Side-chain recognition in a nanobody against a CsbD-like protein

The target was a CsbD-like domain-containing protein from Lacipirellulaceae, possibly a single domain of it: MSWDQIKREWAFVCQRVLLTWGKLSEDDLAFIGGDRARFIDLYEQRYGGGKARAGERIDEFAMRLTSRPQNMDRAACR

The starting nanobody, numbered sequentially along its chain, was: DVQLQASGGGSVQAGGSLRLSCVASQNNLSNFVMGWYRQVPGSQRERVALILGDSASYAGSVEGRFTISRDNAKNSIYLQMNNLKPEDSAVYYCRAGYTKSYWGQGTQVTVSS

A model of the two together, with the target as the first chain:
């Protein structure tokens, strides 16, 4: 998915983020709001390793995402 | 456990300004996402503004009018609310979240036409 799609579909993407990274909370995801720069900042705060590495991990995740195929039952990132 | 005390609410006419404060009972909250939510009776709480370190995130309805800030020396966050609208009337709640999350008491903001 592109970052524009991720921002628009953040309620869906949040569920996948929570399943992927156990150190990220719902409050963290609400802060990110689908913004790549904020995602990098938060990832670095929780996992360390520098912004370049964080960007690589986050972009790999974005590339593996499929488009949302169906309705979400509830928002994970309120 | 973290205790949060919100203050600074009140009544103001549309176009006016208010500044909310939230004081935490403990220091060393640098890892917490902190911020403000608001609630109108009969509705769910909605996100207004969040802060982590030097970075802030805003709801679209308040962006450009509200500014969140953090003073670590005072264990406090603030919400500067400018150009207030009647739609901004709500009870405002402070929240701090990390591995656990904590709510403060609400402070009422009322904006008259």

All structures and binding effects described here came from prediction rather than measurement.

The first candidate, A56F+Y98H, was set against the starting design, the initial reference, and its predicted binding was inferior. In the nanobody's CDR3, Tyr98 had rested against target Arg46. Histidine kept that contact and added hydrogen bonds to Arg46 and, through the backbone, to target Ser25. In CDR2, Phe56 made a backbone hydrogen bond to target Arg38, which alanine had only grazed. These added bonds did not explain the decline.

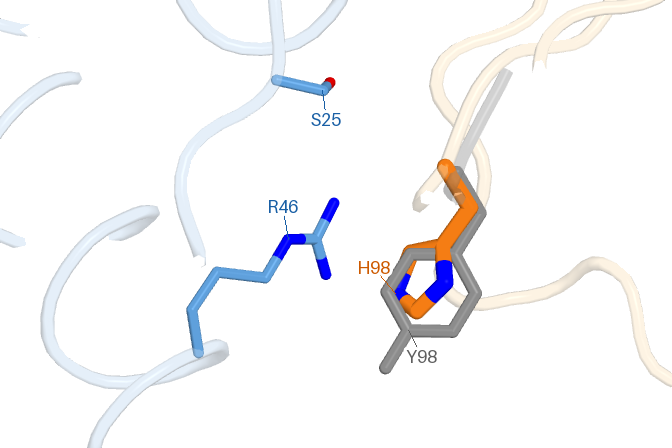
Y98H is shown with target Ser25 and Arg46, the old side chain in gray, the new one in orange and the target's residues in blue. In every panel, a dashed line is a polar contact in that particular model; the text goes by what most predictions agree on, which may be fewer bonds.

The model suggested that L52I+S55Y left affinity lower than before. In CDR2, Leu52 had lain against target Phe31 and Leu42, while Ser55 touched Phe31 and hydrogen-bonded to target Asp41. The candidate could not be placed reliably on the target. Branching nearer the backbone at position 52 or a large ring at 55 may have disturbed the fit.

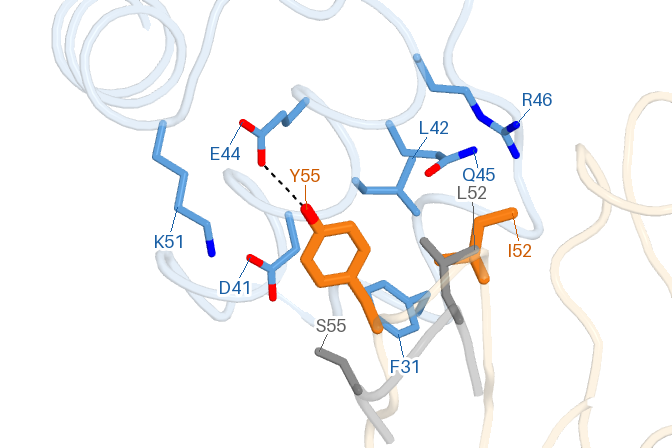
L52I+S55Y is shown with target residues including Phe31, Asp41 and Leu42.

For S30N+L50W, the predicted result was much poorer binding. Ser30 in CDR1 had scarcely reached target Gln45, whereas Leu50 in CDR2 had sat against target Ala30 and Phe31. No dependable complex emerged. Crowding by tryptophan was a plausible cause, although the asparagine could not be excluded.

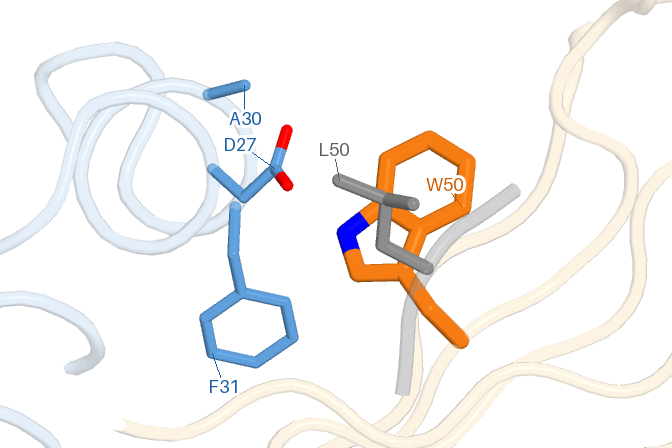
L50W is shown with target Asp27, Ala30 and Phe31.

With L52Y+G97S, the computed affinity improved. Tyr52 preserved the leucine's packing on target Phe31 and Leu42, offering a broad aromatic face to these nonpolar side chains. In CDR3, Ser97 packed against and hydrogen-bonded to target Asp27, which glycine had barely reached, while nanobody Ser101 lost its bond to that aspartate. CDR1 also gained contacts, Asn31 with target Gln45 and Val33 with target Asp28 and Leu42. Either substitution could have supplied the benefit, and both passed into the new reference.

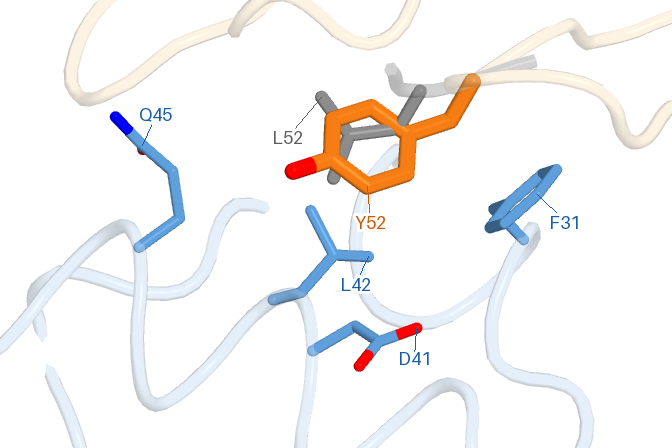
L52Y is shown with target Phe31, Asp41, Leu42 and Gln45.

The N31L+I51F candidate roughly matched the reference in predicted binding and was not retained. Leu31 gave up the asparagine's hydrogen bond to target Gln45 but kept the packing there and the backbone bond to target Arg46. Position 51 in CDR2 remained at the margin of target Phe31 with either side chain. The result suggested that the amide of Asn31 was dispensable.

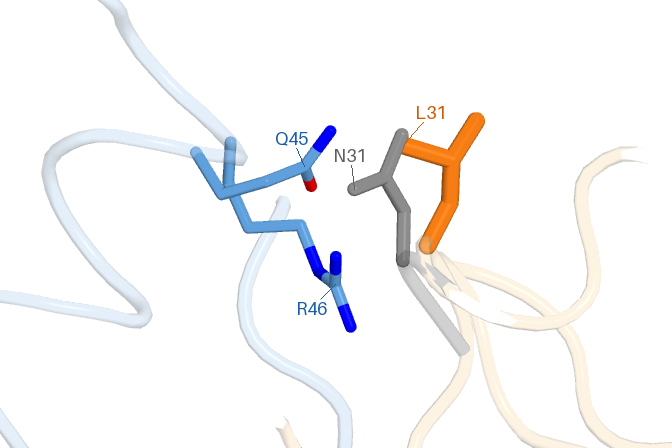
N31L is shown with target Gln45 and Arg46.

When S55E was compared with the reference, its modelled binding proved inferior. Glutamate retained the serine's contact with target Phe31 and added a salt bridge to target Arg38. The ion pair may not have repaid the cost of drawing a carboxylate out of water beside an aromatic ring and near target Asp41.

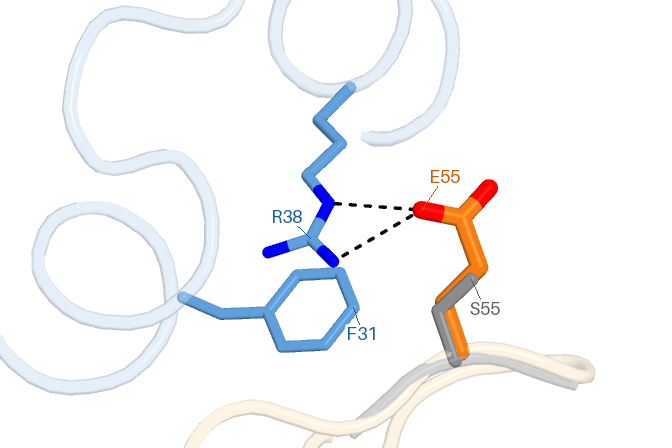
S55E is shown with target Phe31 and Arg38.

According to the model, Y52L+S55M left affinity far lower than before. The restored Leu52 still met target Phe31 and Leu42, and Met55 reached beyond Phe31 to target Ala37, Arg38 and Asp41. In CDR1, however, Asn31 ceased to pack on target Gln45, and Val33 lost its packing on target Asp27 and Leu42. Extra contact in one loop thus appeared to come at the expense of another, though the responsible substitution was not isolated.

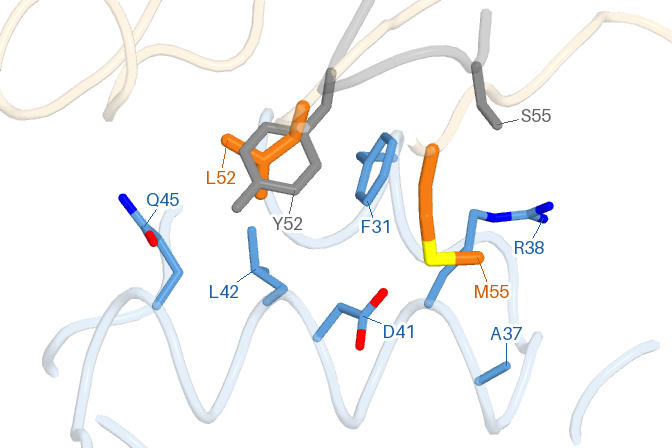
Y52L+S55M is shown with target residues including Phe31, Arg38, Asp41 and Leu42.

The prediction for N31D+Y98Q was much poorer binding. Asp31 reproduced the asparagine's contacts with target Gln45 and Arg46, but Gln98 only brushed target Ser25 and Arg46. A tyrosine ring can lie broadly against an arginine side chain, and losing that packing was the most visible explanation. The new charge at position 31 may also have contributed.

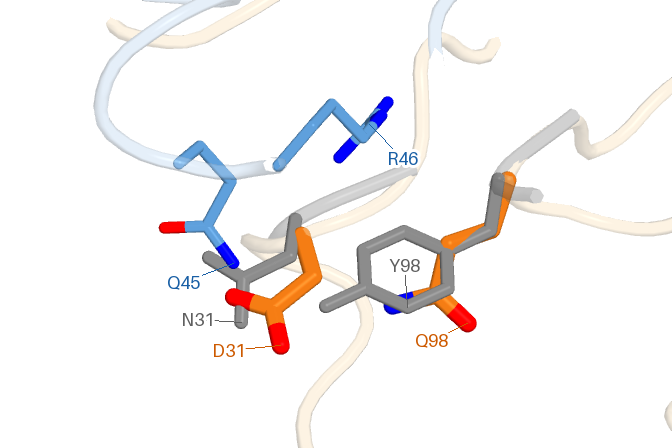
N31D+Y98Q is shown with target Gln45 and Arg46.

For V33N+Y52M, the expected affinity declined steeply, and the model found no convincing arrangement of the complex. Val33 had been seated against target Asp27, Asp28 and Leu42, and Tyr52 against target Phe31 and Leu42. Both supports around Leu42 were altered at once, a compact hydrocarbon becoming a polar amide and a rigid ring becoming a flexible chain.

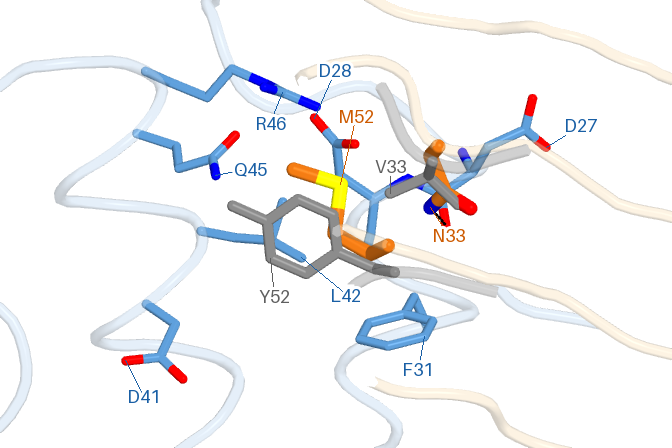
V33N+Y52M is shown with target residues including Asp27, Asp28, Phe31 and Leu42.

The V33K+A56E candidate fell far short of the reference in predicted binding, and its position on the target was uncertain. Lysine might seem a natural partner for target Asp27 and Asp28, but the valine's site also included Leu42 and may have been too confined for a long, charged chain. Ala56 had made only marginal contact with target Phe31 and Arg38, and the effect of glutamate there could not be separated.

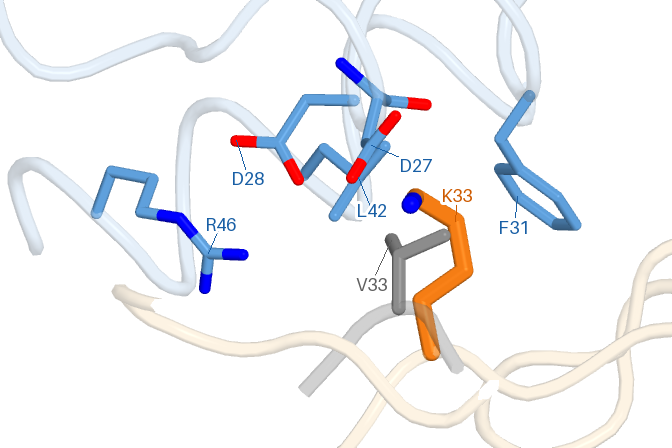
V33K is shown with target Asp27, Asp28, Phe31, Leu42 and Arg46.

Set against the reference, L50F was found to be inferior in computed binding. Phenylalanine packed on target Asp27 in place of the leucine's partners, Ala30 and Phe31, although nanobody Ser57 gained contact with Phe31. The ring apparently could not occupy the leucine's nonpolar site, an interpretation consistent with the earlier tryptophan candidate.

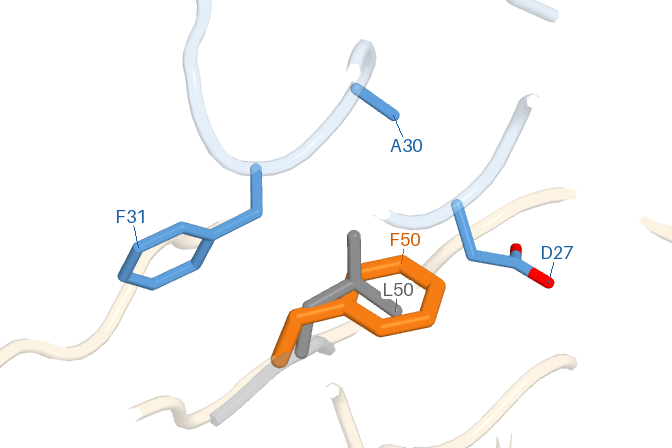
L50F is shown with target Asp27, Ala30 and Phe31.

The model indicated that V33D+S55M left affinity much lower than before, and it offered no trustworthy binding geometry. Aspartate put a negative charge where valine had touched target Asp27 and Asp28, making repulsion likely. Methionine, replacing the small serine beside target Phe31, had already appeared in an unfavorable candidate and may have shared responsibility.

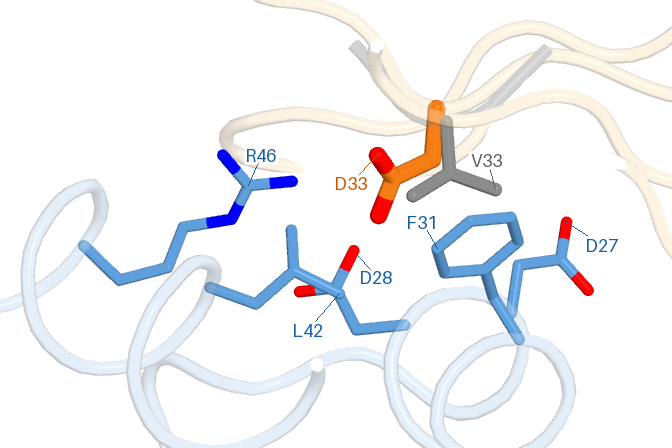
V33D is shown with target Asp27, Asp28, Phe31, Leu42 and Arg46, with the candidate laid onto the reference's pose.

For N31G, the predicted outcome was improved binding. Glycine surrendered the asparagine's packing and hydrogen bond with target Gln45 but kept the backbone bond to target Arg46, and nanobody Tyr98 gained a hydrogen bond to the backbone of Gln45. Removing the side chain may have given the loops room to settle, which neither leucine nor aspartate would have provided. This candidate became the reference.

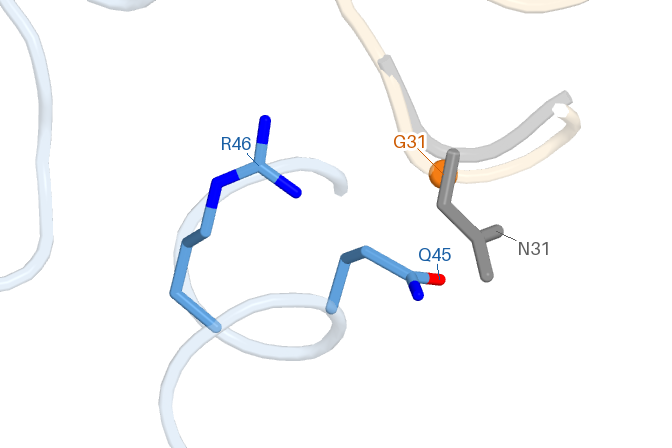
N31G is shown with target Gln45 and Arg46.

With Y52S+S55D, the modelled affinity declined. Ser52 still touched target Phe31 but no longer reached Leu42. Asp55 kept its contact with Phe31 and formed a salt bridge to target Arg38, as glutamate had done without benefit. Elsewhere, target Asp27 lost its salt bridge with framework Arg47 and its hydrogen bond with nanobody Ser97, which bonded to target Ser25 instead. Reduced nonpolar coverage and a weakened network around Asp27 were both plausible causes.

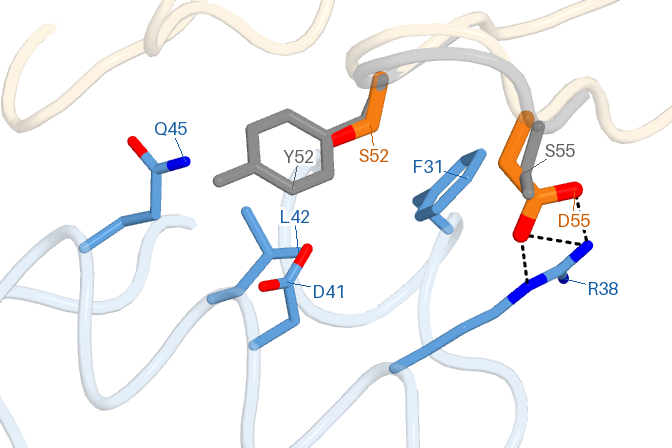
Y52S+S55D is shown with target Phe31, Arg38, Asp41, Leu42 and Gln45.

The G53K+S57R candidate outperformed the reference in predicted binding. In CDR2, Lys53 formed a salt bridge to target Asp41 from a position that had made no consistent contact. Arg57, replacing a peripheral serine, packed on target Phe31 and Arg38 and hydrogen-bonded to the backbone of target Ala30 and Phe31. Its reach and hydrogen-bond donors suited that stretch of helix, apparently despite the like charge of nearby Arg38. Nanobody Tyr52 also gained packing and a hydrogen bond with Asp41, and Tyr98 packed on target Gln45, while Ser97 lost its packing on Asp27. The pair entered the reference together, their separate contributions unknown.

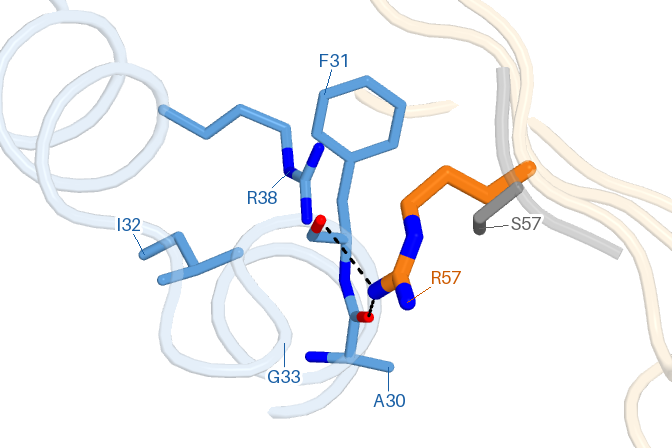
S57R is shown with target Ala30, Phe31, Ile32, Gly33 and Arg38.

When V33P was set against the reference, its predicted binding was far inferior. Proline packed on target Phe31 instead of Asp27, Asp28 and Leu42. New contacts appeared with target Gln45, Arg46 and Arg78, but framework Tyr37 lost its hydrogen bond and packing with Asp27, and Arg47 lost its salt bridge there. Proline restricts the backbone and lacks an amide hydrogen, so it may have distorted this region. This single substitution indicated that nonpolar character alone was insufficient at position 33.

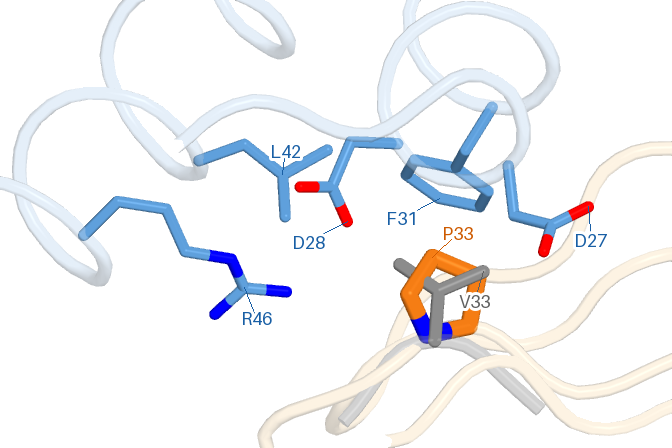
V33P is shown with target Asp27, Asp28, Phe31, Leu42 and Arg46.

The model suggested that I51V+T99D left affinity about where it was, and the reference was kept. Val51, like isoleucine, hardly met target Phe31. In CDR3, Asp99 packed on target Lys23, which threonine had only skimmed, but formed no salt bridge. Nanobody Ser97 gained a backbone hydrogen bond to target Arg46 while Tyr98 lost a bond to target Gln45, changes that may have offset one another.

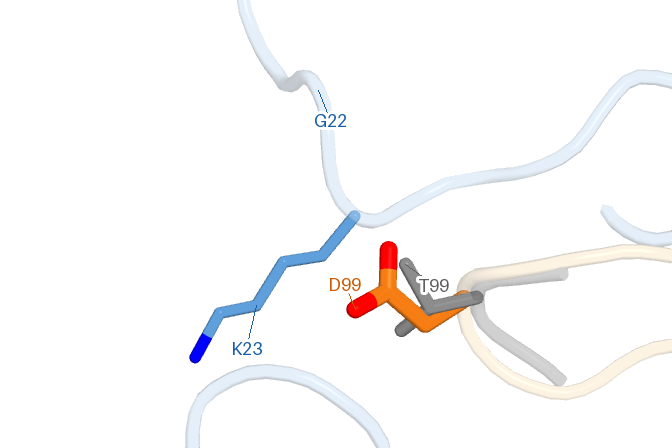
T99D is shown with target Gly22 and Lys23.

The best design overall carried N31G+L52Y+G53K+S57R+G97S. It was predicted to bind far better than the starting nanobody, with a confidently modelled interface, and its sequence was: DVQLQASGGGSVQAGGSLRLSCVASQNNLSGFVMGWYRQVPGSQRERVALIYKDSARYAGSVEGRFTISRDNAKNSIYLQMNNLKPEDSAVYYCRASYTKSYWGQGTQVTVSS

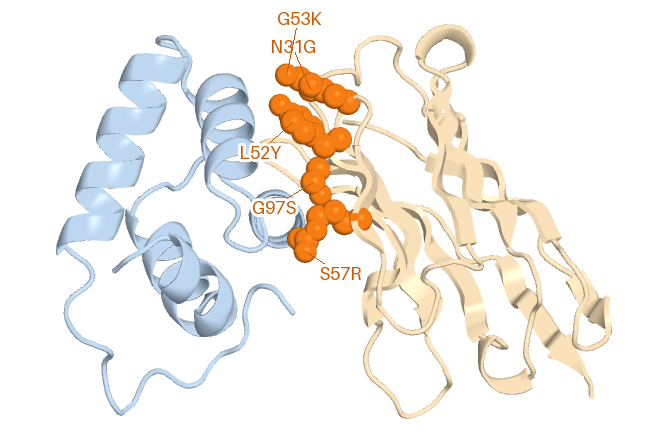
The whole final complex is shown with the target in pale blue, the nanobody in pale orange and the side chains that differ from the start as orange spheres.

The predictions favored a binder that covered the target's nonpolar Ala30, Phe31 and Leu42 with closely fitting side chains: valine at nanobody position 33, leucine at 50, tyrosine at 52 and a small serine at 55. They also favored hydrogen-bond donors and positive charges around the target's aspartates. Nanobody Tyr37, Arg47, Arg95 and Ser97 surrounded Asp27, while Tyr52 and Lys53 engaged Asp41. Arginine at 57 reached the backbone of target Ala30 and Phe31. At target Gln45 and Arg46, the preferred arrangement was tyrosine at 98 with glycine at 31, which bonded through its backbone alone.

The predictions disfavored aromatic rings at position 50, proline at 33 and glutamate at 55. Polar or charged residues at 33, other replacements at 55 and loss of either tyrosine at 52 or 98 also looked best avoided, although that evidence came from paired substitutions. Positions 51 and 99 appeared tolerant of the changes tried. Throughout, an added salt bridge or hydrogen bond was no guarantee of better predicted binding, and the favored designs were those that kept the nonpolar patch covered and Asp27 well supplied with partners.